Q: What are the two sequences?

A: The target is the C-terminal domain of glutathione S-transferase Mu 3 from Macaca fuscata fuscata: TEEEKIRVDIIENQVMDFRTQLIRLCYSSDHEKLKPQYLEELPGQLKQFSVFLGKFSWFAGEKLTFVDFLTYDILDQNRIFEPKCLDEFPNLKAFMCRFEALEKIAAYIQSDQFFKMPI

The starting design is a 63-residue minibinder: QYTKKENKKQMKKIERALKRAIELIEDIADEFGFNPKPKEYKAHFLKRILRLYEMAKIYFLNQ

Predicted starting complex, target first:
Amino acid sequence: TEEEKIRVDIIENQVMDFRTQLIRLCYSSDHEKLKPQYLEELPGQLKQFSVFLGKFSWFAGEKLTFVDFLTYDILDQNRIFEPKCLDEFPNLKAFMCRFEALEKIAAYIQSDQFFKMPI
Amino acid sequence: QYTKKENKKQMKKIERALKRAIELIEDIADEFGFNPKPKEYKAHFLKRILRLYEMAKIYFLNQ
């Protein structure tokens, strides 16, 4: 639908912006000085995703789309970076669990092809 | 559930999005020049994108 297309475009762009911020922090030689500011801003970034998801199961609405993969990835990356960052956002925590419980995804995570990343 | 045609459509969309993510990872690394920190993180980020691509293939293409 047109509304689903709009939601997809919004999420895809927001994920790109979020990814950019973490990449710039990690690449900086002064990241120890920049990390406090990133962590201060992180709840606000996560709040935007939480509000957008609302009570929907997936970010485009009722059906899983490619943007849920993009969003899962960036939320997982930030969860590794700051383990408690999702604690304030129950619907985002539920989304992470829902994605990980998808049968084919759960099987992949337990397979020999899956590697945990340091970030 | 999605049809085979819709699964391929979703797969094309994520391939495009992941290509853009790779370009972002590389372009930002170029901004930092020969800084060794970007090289190590760049490898990690690129491996993460590969893993995400595999998840998408498994889900949408049953591969």

Q: Where do they meet?

A: Two binder helices lie across a mostly helical site. The target offers nonpolar surface around Ile23, Tyr27, Phe66 and Phe69, the acidic pair Asp73 and Asp76, and a loop from Phe114 to Ile119. All structures and outcomes here are predictions, with no measured affinities behind them.

Q: What does P38W do?

A: Binder Pro38, in the second helix, rests against target Tyr27. The mutant is about as likely to bind as the starting design, by the model, so the start remains the running best. Tryptophan's larger side chain finds no partner beyond Tyr27.

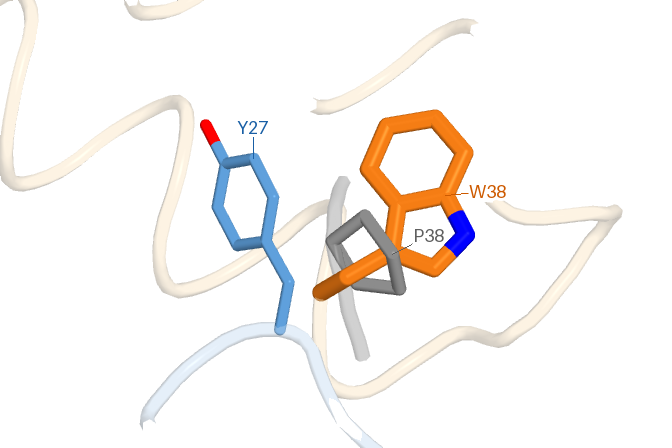
P38W beside target Tyr27, with the old side chain gray, the new one orange and the target residue blue. Throughout, dashed lines are the polar contacts of just the one model drawn; the text goes by what most predictions agree on, which may be fewer bonds.

Q: And Y41H?

A: Binder Tyr41 touches target Cys26, Tyr27 and Ile119. This substitution is expected to hurt. Histidine keeps the first two and hydrogen-bonds to the Cys26 backbone, but loses Ile119, suggesting that tyrosine's reach is worth more than the new bond.

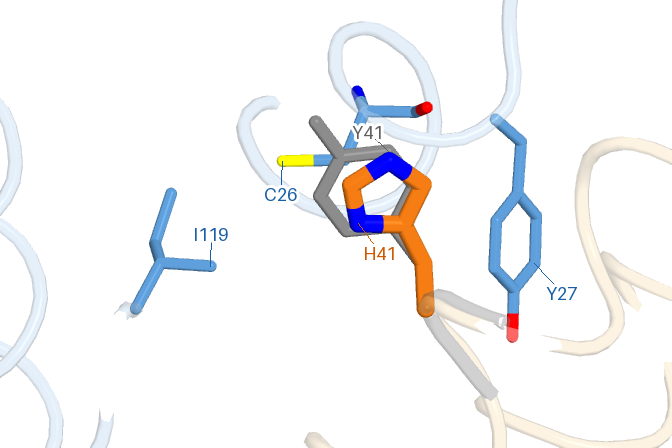
Y41H with target Cys26, Tyr27 and Ile119.

Q: What about R48L?

A: Binder Arg48, midway along the second helix, forms salt bridges with target Asp73 and Asp76, bonds to the Asp73 backbone and touches Gln77. By the model, the mutant is less likely to bind. Leucine retains only Gln77, and losing the charge pairing is the likely cost.

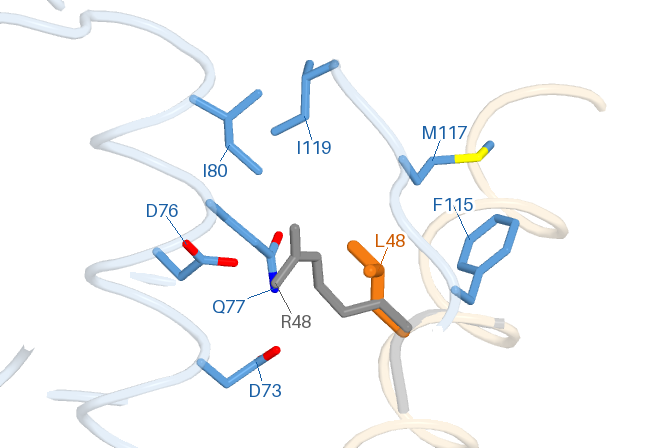
R48L with target Asp73, Asp76 and Gln77.

Q: How does E31Q fare?

A: Binder Glu31, in the first helix, makes a salt bridge with target Arg24. Predicted binding hardly moves. Glutamine hydrogen-bonds to the same arginine, so a neutral polar partner seems sufficient.

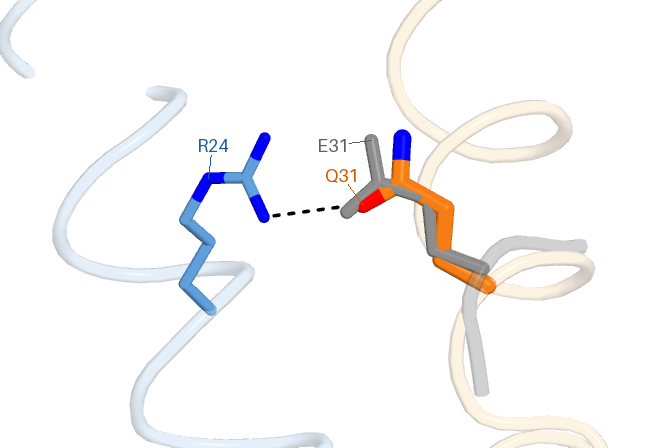
E31Q with target Arg24.

Q: What happens with P38V?

A: This again replaces the binder proline against target Tyr27. The mutant is more likely to bind, by the model, and becomes the running best. Valine keeps that contact, while binder Asn35 and Lys37 now also reach Tyr27, and binder Phe32 meets target Arg24. Since tryptophan brings no gain, removing proline is not enough; a compact side chain may let its neighbours settle closer to the target.

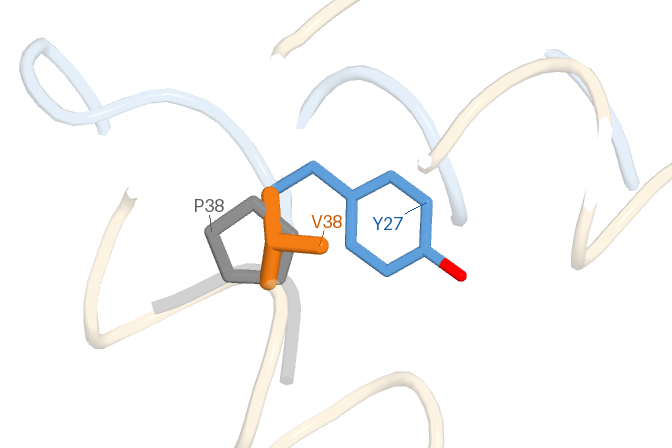
P38V with target Tyr27.

Q: With Val38 carried forward, what does H44W do?

A: Binder His44 lies against target Pro118 and Ile119. The substitution is expected neither to help nor to hurt. Tryptophan touches Met117 and Pro118 instead, apparently an even trade along the target loop.

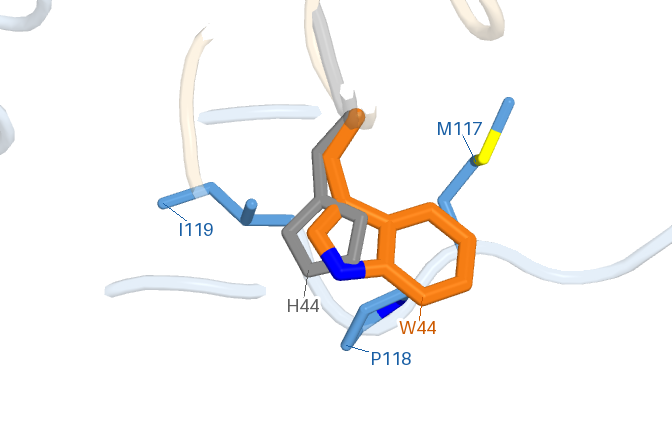
H44W with target Met117, Pro118 and Ile119.

Q: And R48M?

A: In the running best, binder Arg48 pairs with target Asp73 and Asp76 and touches Gln77 and Met117. The model makes this mutant far less likely to bind. Methionine keeps Gln77 and Met117 but loses the salt bridges and the backbone hydrogen bond to Asp73. As with leucine, nonpolar contact seems a poor replacement for a positive charge beside these carboxylates.

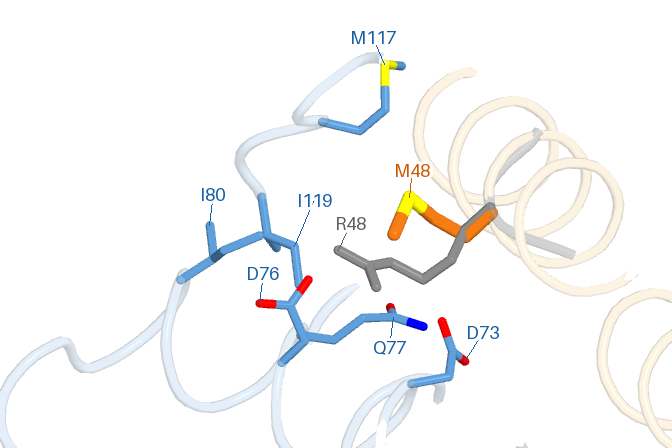
R48M with target Asp73, Asp76, Gln77 and Met117.

Q: What comes of I28M?

A: Binder Ile28, in the first helix, sits among target Thr20, Ile23, Arg24 and Tyr27. The predicted chance of binding stays about level. Methionine reaches the same residues, which probably explains the tolerance, although binder Glu31 loses its salt bridge.

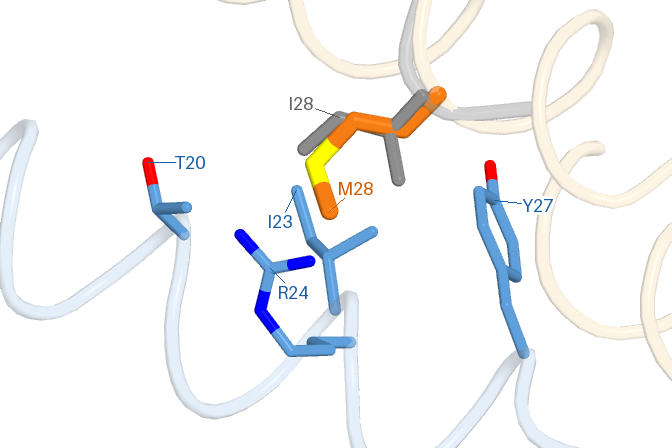
I28M with target Thr20, Ile23, Arg24 and Tyr27.

Q: How about K47Y?

A: Binder Lys47 leans on target Phe115 and Met117. The model sees little difference. Tyrosine covers the same pair, suggesting that this contact does not depend on lysine's charge.

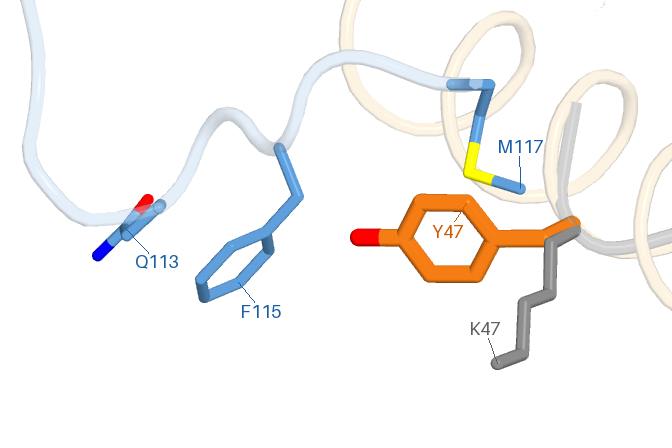
K47Y with target Gln113, Phe115 and Met117.

Q: What does R51K do?

A: Binder Arg51, in the second helix, forms a salt bridge with target Asp76, lies against Tyr108, Phe114 and Phe115, and bonds to the Phe115 backbone. Lysine is expected to hurt. It still touches Phe115 but pairs with target Asp112 instead, and binder Arg48 loses its backbone bond to target Asp73. Positive charge alone seems insufficient; arginine's flat guanidinium group can engage several partners at once.

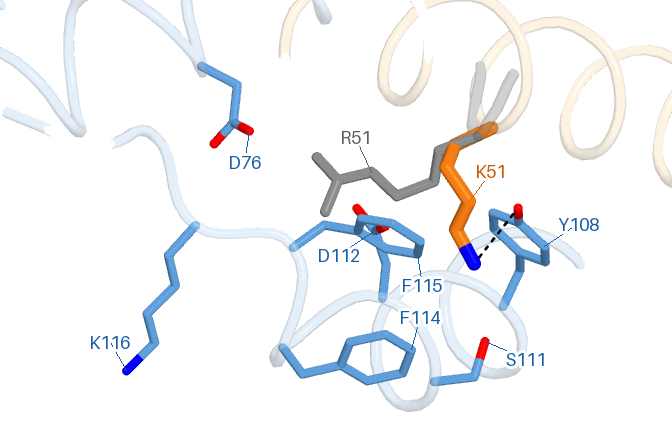
R51K with target Asp76, Tyr108, Asp112, Phe114 and Phe115.

Q: And A21T?

A: Binder Ala21, in the first helix, touches target Arg19. This mutant is about as likely to bind as the running best, by the model. Threonine keeps that contact, and its hydroxyl appears to add nothing useful.

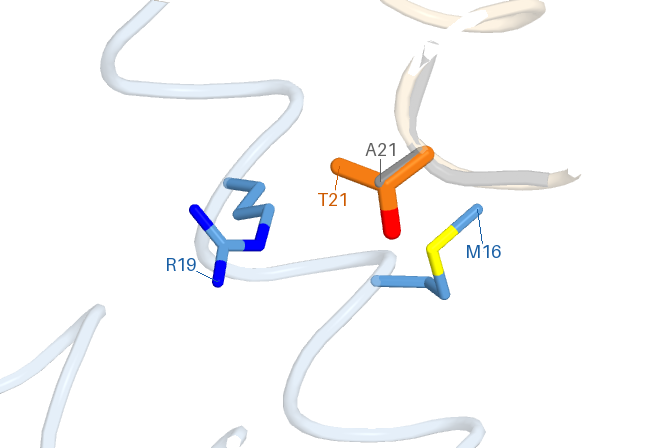
A21T with target Met16 and Arg19.

Q: What happens with R51E?

A: This replaces the binder arginine linking target Asp76 with Tyr108, Phe114 and Phe115. Binding becomes less likely, by the model. Glutamate touches both phenylalanines and hydrogen-bonds to Tyr108 and the Phe115 backbone, but cannot form the Asp76 salt bridge. Lysine also loses that bridge, making it a plausible shared cause.

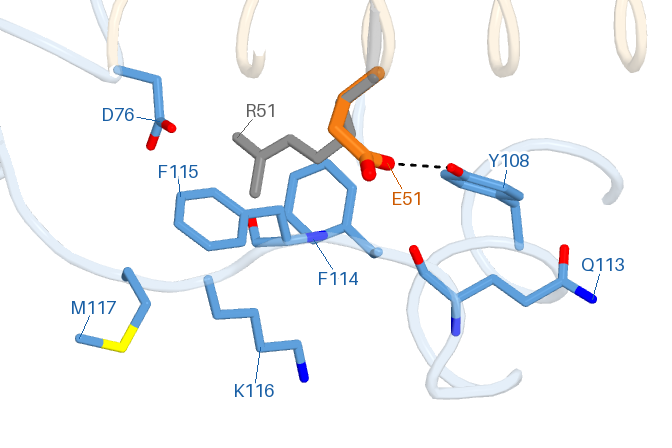
R51E with target Asp76, Tyr108, Phe114 and Phe115.

Q: How does L18Y fare?

A: Binder Leu18, in the first helix, only grazes target Leu70. The substitution is expected to hurt. Tyrosine finds no consistent target partner, while binder Ile14 loses target Phe69 and binder Ala17 loses target Phe66. The bulky ring may disturb how the helix sits, though the evidence is indirect.

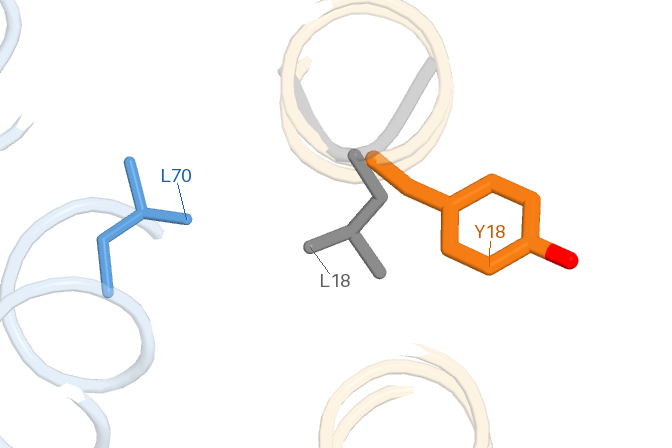
L18Y with target Leu70.

Q: What about L52T?

A: Binder Leu52, in the second helix, contacts target Phe69, Leu70 and Asp73. Expected binding is essentially unchanged. Threonine keeps Phe69 and hydrogen-bonds to Asp73, while binder Leu18 picks up Leu70, perhaps compensating for the smaller side chain.

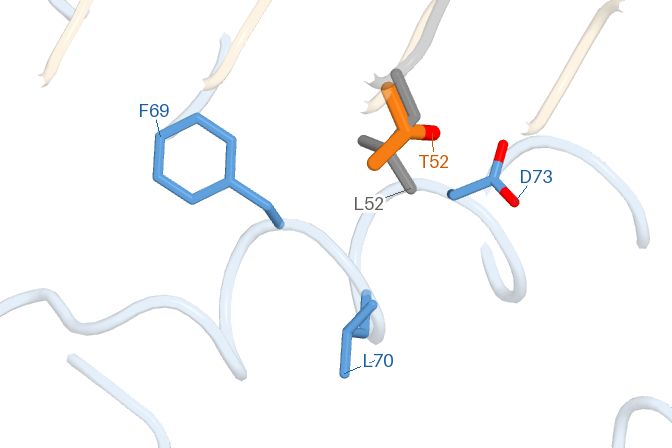
L52T with target Phe69, Leu70 and Asp73.

Q: And K37R?

A: Binder Lys37, early in the second helix, touches target Tyr27 and His31. Arginine is expected to help, and it joins Val38 in the running best. It keeps both contacts, adds Cys26, and hydrogen-bonds to His31 and the backbones of target Cys26 and Ser28. These bonds probably outweigh the one lost between binder Asn35 and target Tyr27.

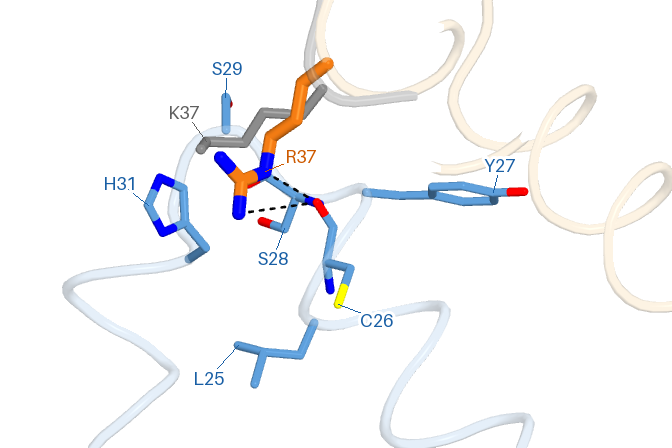
K37R with target Cys26, Tyr27, Ser28 and His31.

Q: On that background, what does R51I do?

A: Binder Arg51 still holds target Asp76 and the aromatic cluster of Tyr108, Phe114 and Phe115. Isoleucine is expected to hurt badly. It retains only a contact with Phe115, and binder Arg16 also loses its salt bridge to target Glu12. Unlike lysine or glutamate, this short, nonpolar side chain offers no polar interaction, which may explain the larger drop.

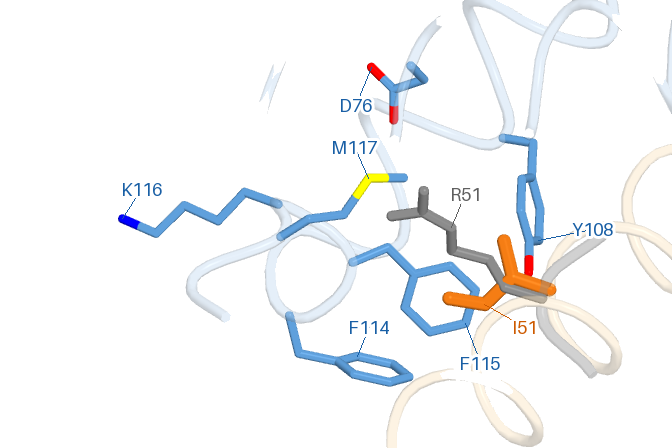
R51I with target Asp76, Tyr108, Phe114 and Phe115.

Q: What comes of I28T?

A: Binder Ile28 touches target Thr20, Ile23, Arg24 and Tyr27. By the model, binding is about as likely as before. Threonine keeps only Ile23 and Tyr27; methionine preserves those too, so they may be all this position needs.

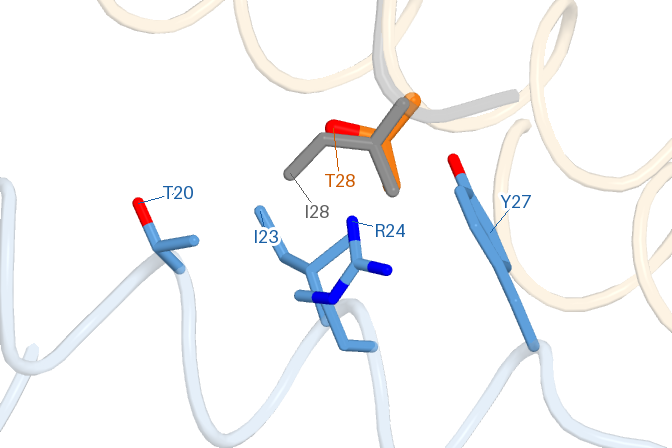
I28T with target Thr20, Ile23, Arg24 and Tyr27.

Q: Which design is best overall?

A: P38V/K37R is more likely to bind than the start, by the model, and its interface is predicted with confidence. Its sequence is: QYTKKENKKQMKKIERALKRAIELIEDIADEFGFNPRVKEYKAHFLKRILRLYEMAKIYFLNQ

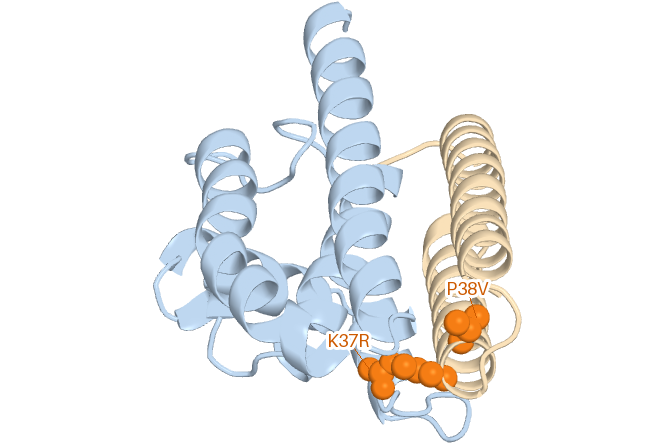
The final complex, with the target pale blue, the binder pale orange and the P38V/K37R side chains as orange spheres.

Q: What does this target want from a binder?

A: The predictions favor arginines at binder positions 48 and 51, facing the target's Asp73 and Asp76. Around target Tyr27, they favor a hydrogen-bonding arginine at binder position 37, a compact valine at 38 and a tyrosine at 41 that reaches target Ile119. Binder Leu24, Phe45 and Tyr59 cover nonpolar target surface, though no substitution tests them. Binder positions 21, 28, 31, 44, 47 and 52 accept the alternatives tried without gain.

The predictions argue against nonpolar replacements for binder Arg48 or Arg51, lysine or glutamate at 51, histidine at 41, and a bulky tyrosine at 18.